Antibody replacements against a DUF5365 family protein

The binder covers a helical stretch of a DUF5365 family protein from Bacillaceae, along with an adjoining loop and residues further along the chain. Structures and outcomes here are all computed, so each verdict reflects a prediction and not an experiment.

Target sequence: MKVVYASTPEQEKQIEELIAYFYSDIFPSYFTDEEITEMEENNILSKVEMYKHYNGTVKEAIQIITSLQVIIHIIETIQYKNVSEYHRTAFKKNISFLEKYSLSFPFQIDSFSLPKTNIISYYCKPNNQFLV

Starting antibody Fv: VH: EVQLQQSGPELVQPGASVKISCKTSGYTFTESYVHWVKQSHGKSLEWIGGINSYNGGTSYKQSFKDKATLTVDKSSSTAYMELNSLTSEDSAVYYCATGNLDYWGQGTLVTVSA VL: DILLTQSPAILSVSPGERVSFSCRASQSVMFALHWFQQRINGSPRLLIEYIDHLMSGIPSRFSGSGSGTDFTLTINSVESEDIADYYCQQDWKLPLTFGSGTKLEIK

Numbering runs sequentially along each chain. Each mutant is made from, and compared with, the best design so far, called the template.

1. How would binding shift with light-chain Tyr50→Leu + His53→Phe + Leu94→Pro? In CDR-L2, Tyr50 hydrogen-bonds to target His73 and His87, and both it and His53 rest on target Tyr86. Leu94 in CDR-L3 meets target Tyr80. Binding is predicted to weaken sharply, with no reliable pose. Leucine cannot supply the tyrosine's hydrogen bonds, a plausible cause, though proline may also distort its loop.

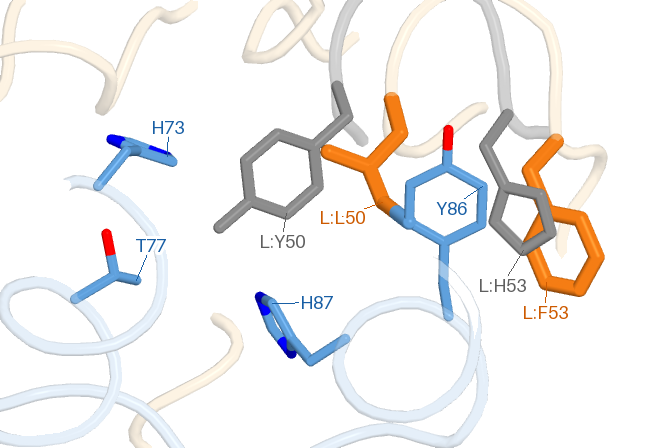
Light-chain Tyr50→Leu + His53→Phe near target His73, Tyr86 and His87, with old side chains gray, new ones orange and target residues blue. These views use one predicted model apiece and draw its polar contacts as dashes; the text follows the consensus of the predictions, so the two can differ.

2. Is binding preserved, improved or reduced following heavy-chain Thr58→Ser + light-chain Phe31→Asn + Glu49→Met? Phe31 in CDR-L1 lies against target Val70, His73 and Tyr86. Thr58 grazes target Ser121 and Tyr122, and framework Glu49 grazes Tyr86. Predicted binding is reduced, and the placement becomes uncertain. Small, polar asparagine probably covers this largely hydrophobic patch poorly.

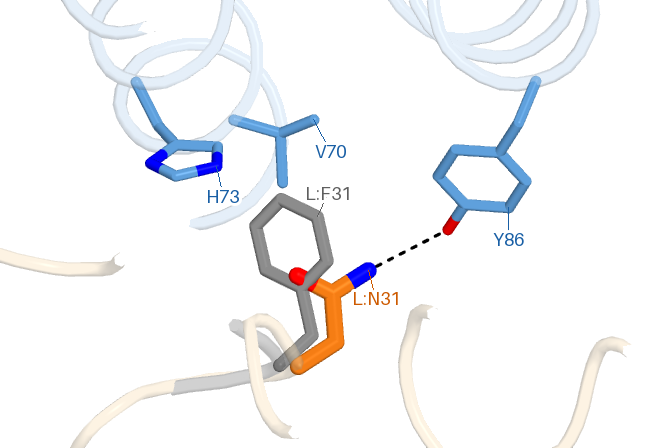
Light-chain Phe31→Asn beside target Val70, His73 and Tyr86.

3. Does heavy-chain Tyr33→His + His35→Trp + light-chain His53→Tyr give better affinity than the template has? In CDR-H1, Tyr33 hydrogen-bonds to the target backbone at Ile78 and Gln79, and His35 at Tyr80. His53 touches target Tyr86. Yes, predicted affinity is better, and this becomes the template. His33 keeps the Gln79 bond, Trp35 keeps the Tyr80 bond and reaches target Lys81, and Tyr53 stays on Tyr86. The binder shifts, gaining a bond from light-chain Glu49 to target Ser84 while losing contacts through heavy-chain Asn100 and light-chain Met30 and Asp91. The new seating may help, but no single replacement can be credited.

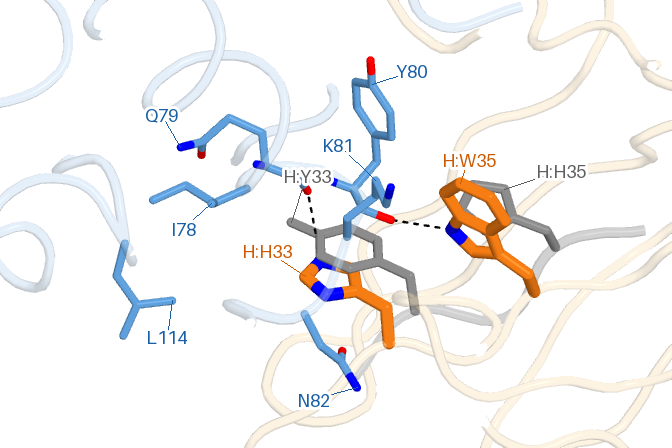
Heavy-chain Tyr33→His + His35→Trp against target Ile78 through Asn82 and Leu114.

4. Does heavy-chain Tyr54→Trp + light-chain Tyr53→Phe + Asp91→Ala at least match the template? Tyr54 contacts target Leu114, Tyr53 contacts target Tyr86, and Asp91 forms a salt bridge with target Lys81. No, it is predicted to fall far short. In a shifted pose, Phe53 still meets Tyr86, but Trp54 only brushes Leu114 and Ala91 makes little contact. Leaving the lysine without its acidic partner is a likely cost.

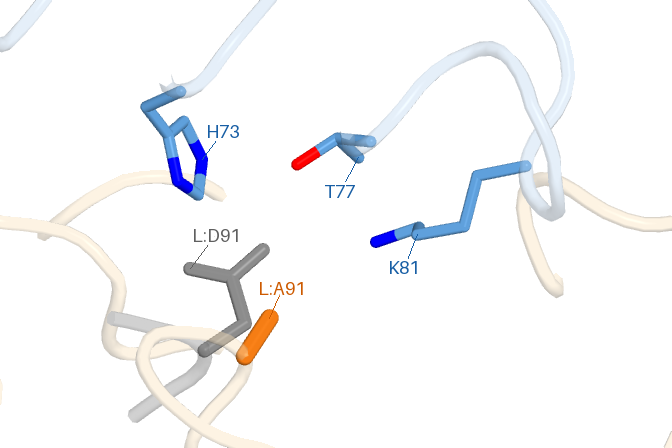
Light-chain Asp91→Ala near target His73, Thr77 and Lys81.

5. What would heavy-chain Val34→Thr + light-chain Leu33→Ile do to binding? Neither original residue, in CDR-H1 and CDR-L1 respectively, touches the target consistently. Binding would probably strengthen, and both replacements pass into the template. The new residues also stay off the target, so contacts do not explain the gain. The pose moves, perhaps because the loops are supported differently.

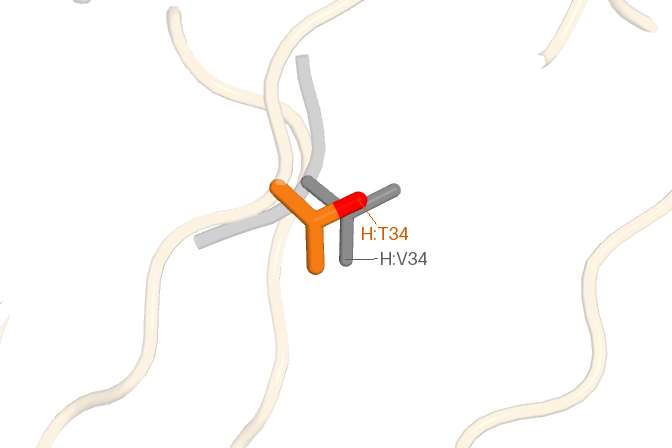
Heavy-chain Val34→Thr, with no target residue close enough to draw.

6. Is binding kept, raised or lowered by heavy-chain Trp35→His + Ser53→Asn + Gly57→Lys? Trp35 bonds to the backbone of target Tyr80 and lies against Tyr80 and Lys81, while the CDR-H2 pair has no lasting contact. Predicted binding is raised, making this the template. His35 retains the Tyr80 contacts, and Asn53 and Lys57 remain off the target. Heavy-chain Ser32 and Asn100 now hydrogen-bond to target Asn82, and light-chain Met30 returns to target Gln69. These recovered contacts may account for the gain.

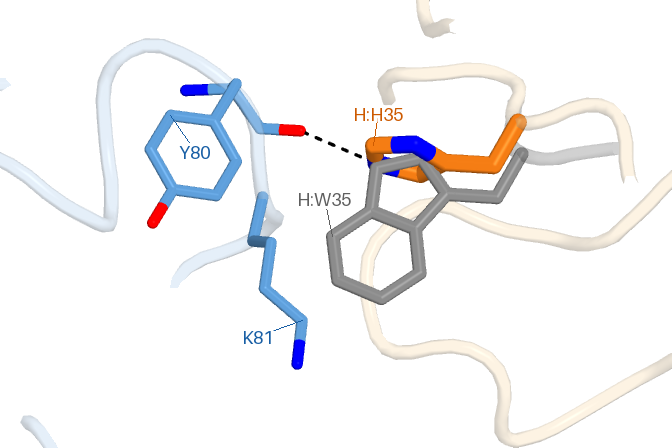
Heavy-chain Trp35→His beside target Tyr80 and Lys81.

7. Does heavy-chain His35→Tyr + Ser59→Asp + light-chain Tyr50→Leu improve affinity? His35 bonds to the backbone of target Tyr80, Ser59 skims that residue, and Tyr50 bonds to target His73 and His87. No, predicted affinity is much poorer, and the model cannot place the binder with confidence. Leu50 again accompanies a large drop. Tyr35 may contribute, since it lacks the ring NH that histidine and tryptophan share.

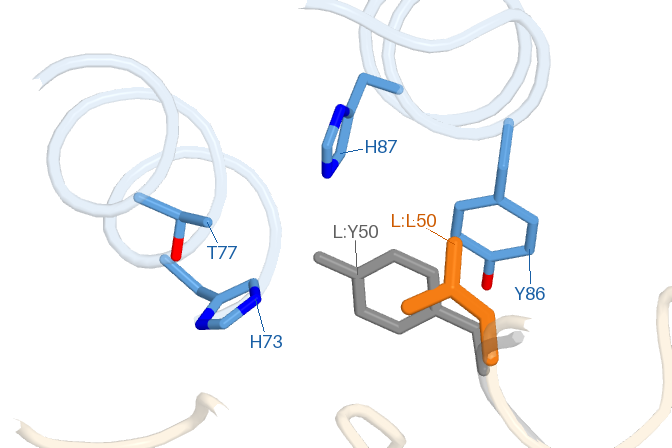
Light-chain Tyr50→Leu, laid onto the template's pose, near target His73, Tyr86 and His87.

8. Is heavy-chain Tyr54→Trp + light-chain His34→Arg + Tyr53→Leu at least as good as the template? Tyr54 and His34 lightly touch target Pro115 and Lys81 respectively, and Tyr53 rests on target Tyr86. No, the prediction is far worse, without a dependable pose. Arginine may repel Lys81, and leucine removes the ring facing Tyr86. Trp54, also present in mutant 4, cannot be cleared either.

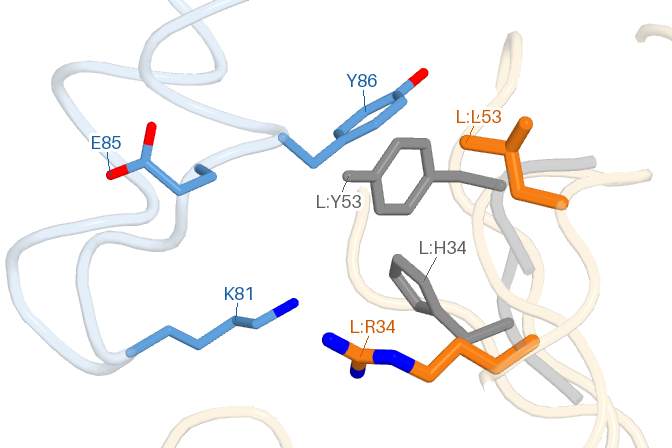
Light-chain Tyr53→Leu + His34→Arg near target Lys81, Glu85 and Tyr86.

9. How would binding respond to light-chain Val29→Leu + Ile51→Val? These CDR-L1 and CDR-L2 residues make no steady target contact. It would probably not shift, so the template stays. The new side chains are similarly hydrophobic and also off the interface, which likely explains the tolerance.

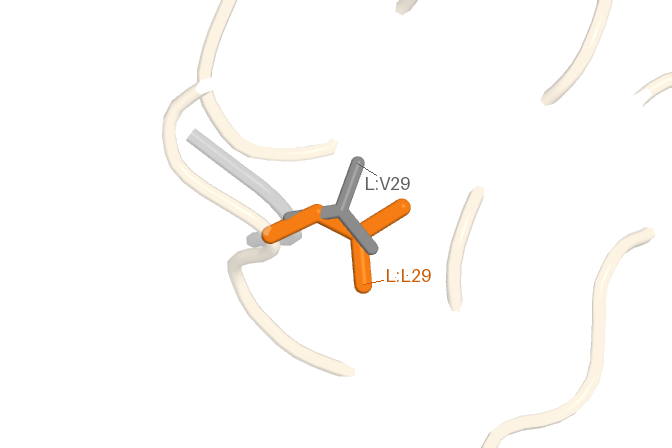
Light-chain Val29→Leu, with no target residue near enough to show.

10. Is binding improved, preserved or reduced after light-chain Ile51→Val + Met55→Gln? Neither residue engages the target consistently. Predicted binding is preserved, and the template is retained. Val51 and Gln55 add no contacts, suggesting some freedom at these sites, even for a polar side chain at 55.

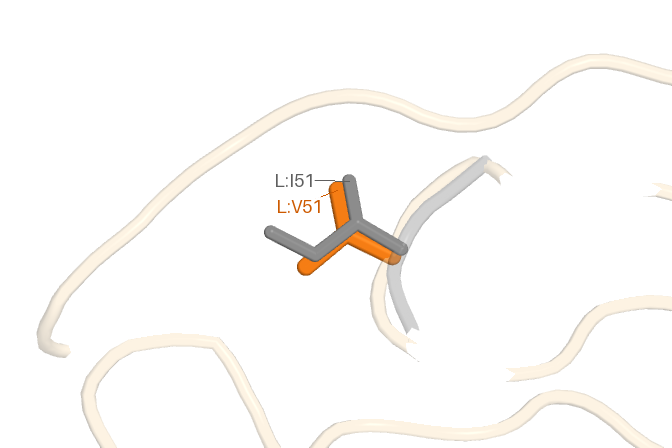
Light-chain Ile51→Val, with no target residue within drawing range.

11. Does heavy-chain Glu31→Asp + light-chain Ala32→Ser + Tyr53→His raise affinity? Glu31 grazes target Asn82 and Leu114, Ala32 grazes target His73, and Tyr53 lies on target Tyr86. No, predicted affinity is poorer. Ser32 gains a hydrogen bond to His73 and heavy-chain Asn100 reaches target Lys81, but Asp31 loses Leu114, His53 hardly meets Tyr86, and light-chain Phe31 comes away from it. Thinner coverage of Tyr86 plausibly outweighs the gains.

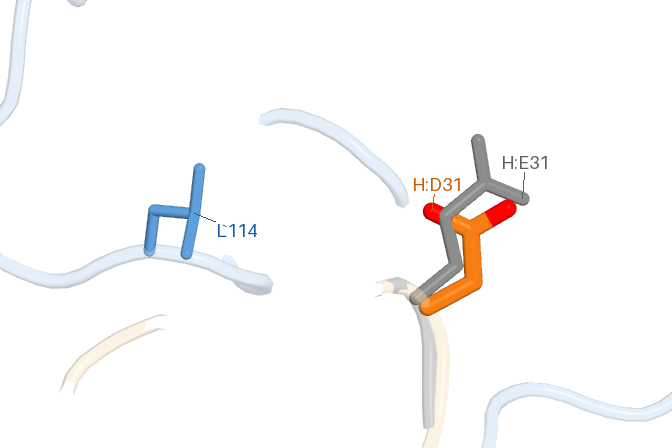
Heavy-chain Glu31→Asp near target Leu114.

12. Does heavy-chain Glu31→Ile + Asn100→Arg + light-chain Asp91→Leu clear the bar set by the template? Glu31 is peripheral, Asn100 in CDR-H3 bonds to the backbone of target Asn82, and Asp91 pairs with target Lys81. No, it is predicted to miss by a wide margin, with no trustworthy pose. Removing the acid while adding a bulky positive charge probably suits the surroundings of Lys81 badly.

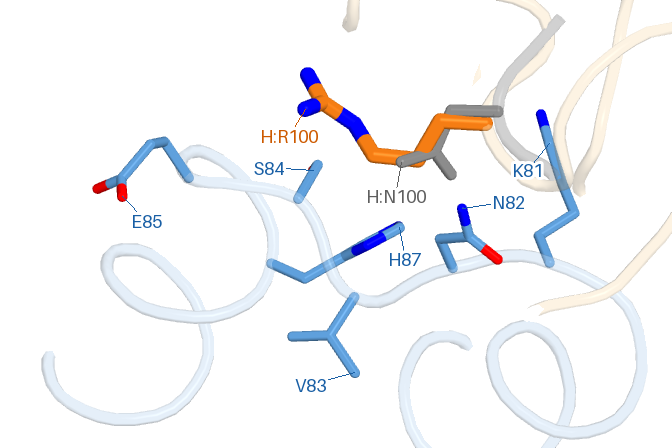
Heavy-chain Asn100→Arg, laid onto the template's pose, near target Lys81 through Glu85 and His87.

13. How would binding change with heavy-chain His33→Tyr + Asn53→Pro + light-chain Ala32→Ser? His33 hydrogen-bonds to target Asn82 and the backbone of Gln79 and Lys81. Asn53 is off the target, and Ala32 skims target His73. Binding would likely weaken greatly. Tyr33 bonds to the backbone of Ile78 and Gln79 but loses the Lys81 bond and the side-chain bond to Asn82. Ser32 again bonds to His73, while light-chain Met30 leaves target Gln69. Histidine may fit this loop better, although proline could be straining CDR-H2.

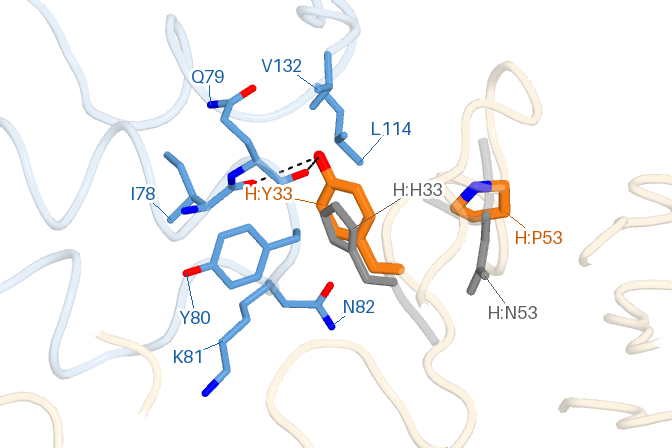
Heavy-chain His33→Tyr + Asn53→Pro near target Ile78 through Asn82, Leu114 and Val132.

14. Is binding reduced, preserved or improved with heavy-chain Asn55→Ile + light-chain His34→Asp? Asn55 just reaches target Pro115, and His34 just reaches target Lys81. Predicted binding is about the same, leaving the template in place. Asp34 makes a salt bridge to Lys81, but Ile55 has no steady contact and heavy-chain His35 stops packing against target Tyr80. The gain and losses may cancel.

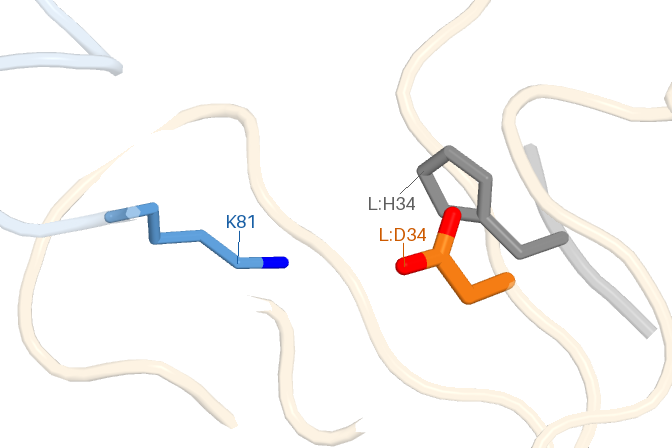
Light-chain His34→Asp beside target Lys81.

The best design is mutant 6, predicted to bind far better than the start, with moderate confidence in its interface. It carries heavy-chain Tyr33→His + Val34→Thr + Ser53→Asn + Gly57→Lys and light-chain Leu33→Ile + His53→Tyr.

Final sequence: VH: EVQLQQSGPELVQPGASVKISCKTSGYTFTESHTHWVKQSHGKSLEWIGGINNYNGKTSYKQSFKDKATLTVDKSSSTAYMELNSLTSEDSAVYYCATGNLDYWGQGTLVTVSA VL: DILLTQSPAILSVSPGERVSFSCRASQSVMFAIHWFQQRINGSPRLLIEYIDYLMSGIPSRFSGSGSGTDFTLTINSVESEDIADYYCQQDWKLPLTFGSGTKLEIK

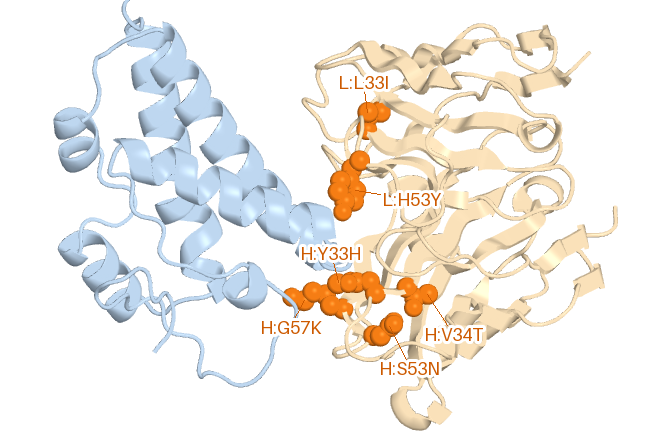
The final complex, with the target pale blue, the binder pale orange and side chains that differ from the start as orange spheres.

What does this target want from a binder? Along target Gln79 through Asn82, the predictions favor hydrogen-bonding partners: histidines at heavy-chain 33 and 35, supported by Ser32 and Asn100. Target Lys81 appears to need an acid at light-chain 91, with no evident benefit from another at 34, and light-chain Leu94 and Leu96 give target Tyr80 hydrophobic cover. Around target His73, Tyr86 and His87, the predictions favor aromatic light-chain residues: Phe31, Tyr53 and a Tyr50 able to hydrogen-bond, with Glu49 reaching target Ser84.

Because every mutant combines replacements, the cautions remain inferences. The predictions disfavor stripping those aromatic rings, removing light-chain Asp91, placing arginine near target Lys81, and adding prolines to the binding loops. They also discourage counting on an extra hydrogen bond or salt bridge when existing packing is lost alongside it.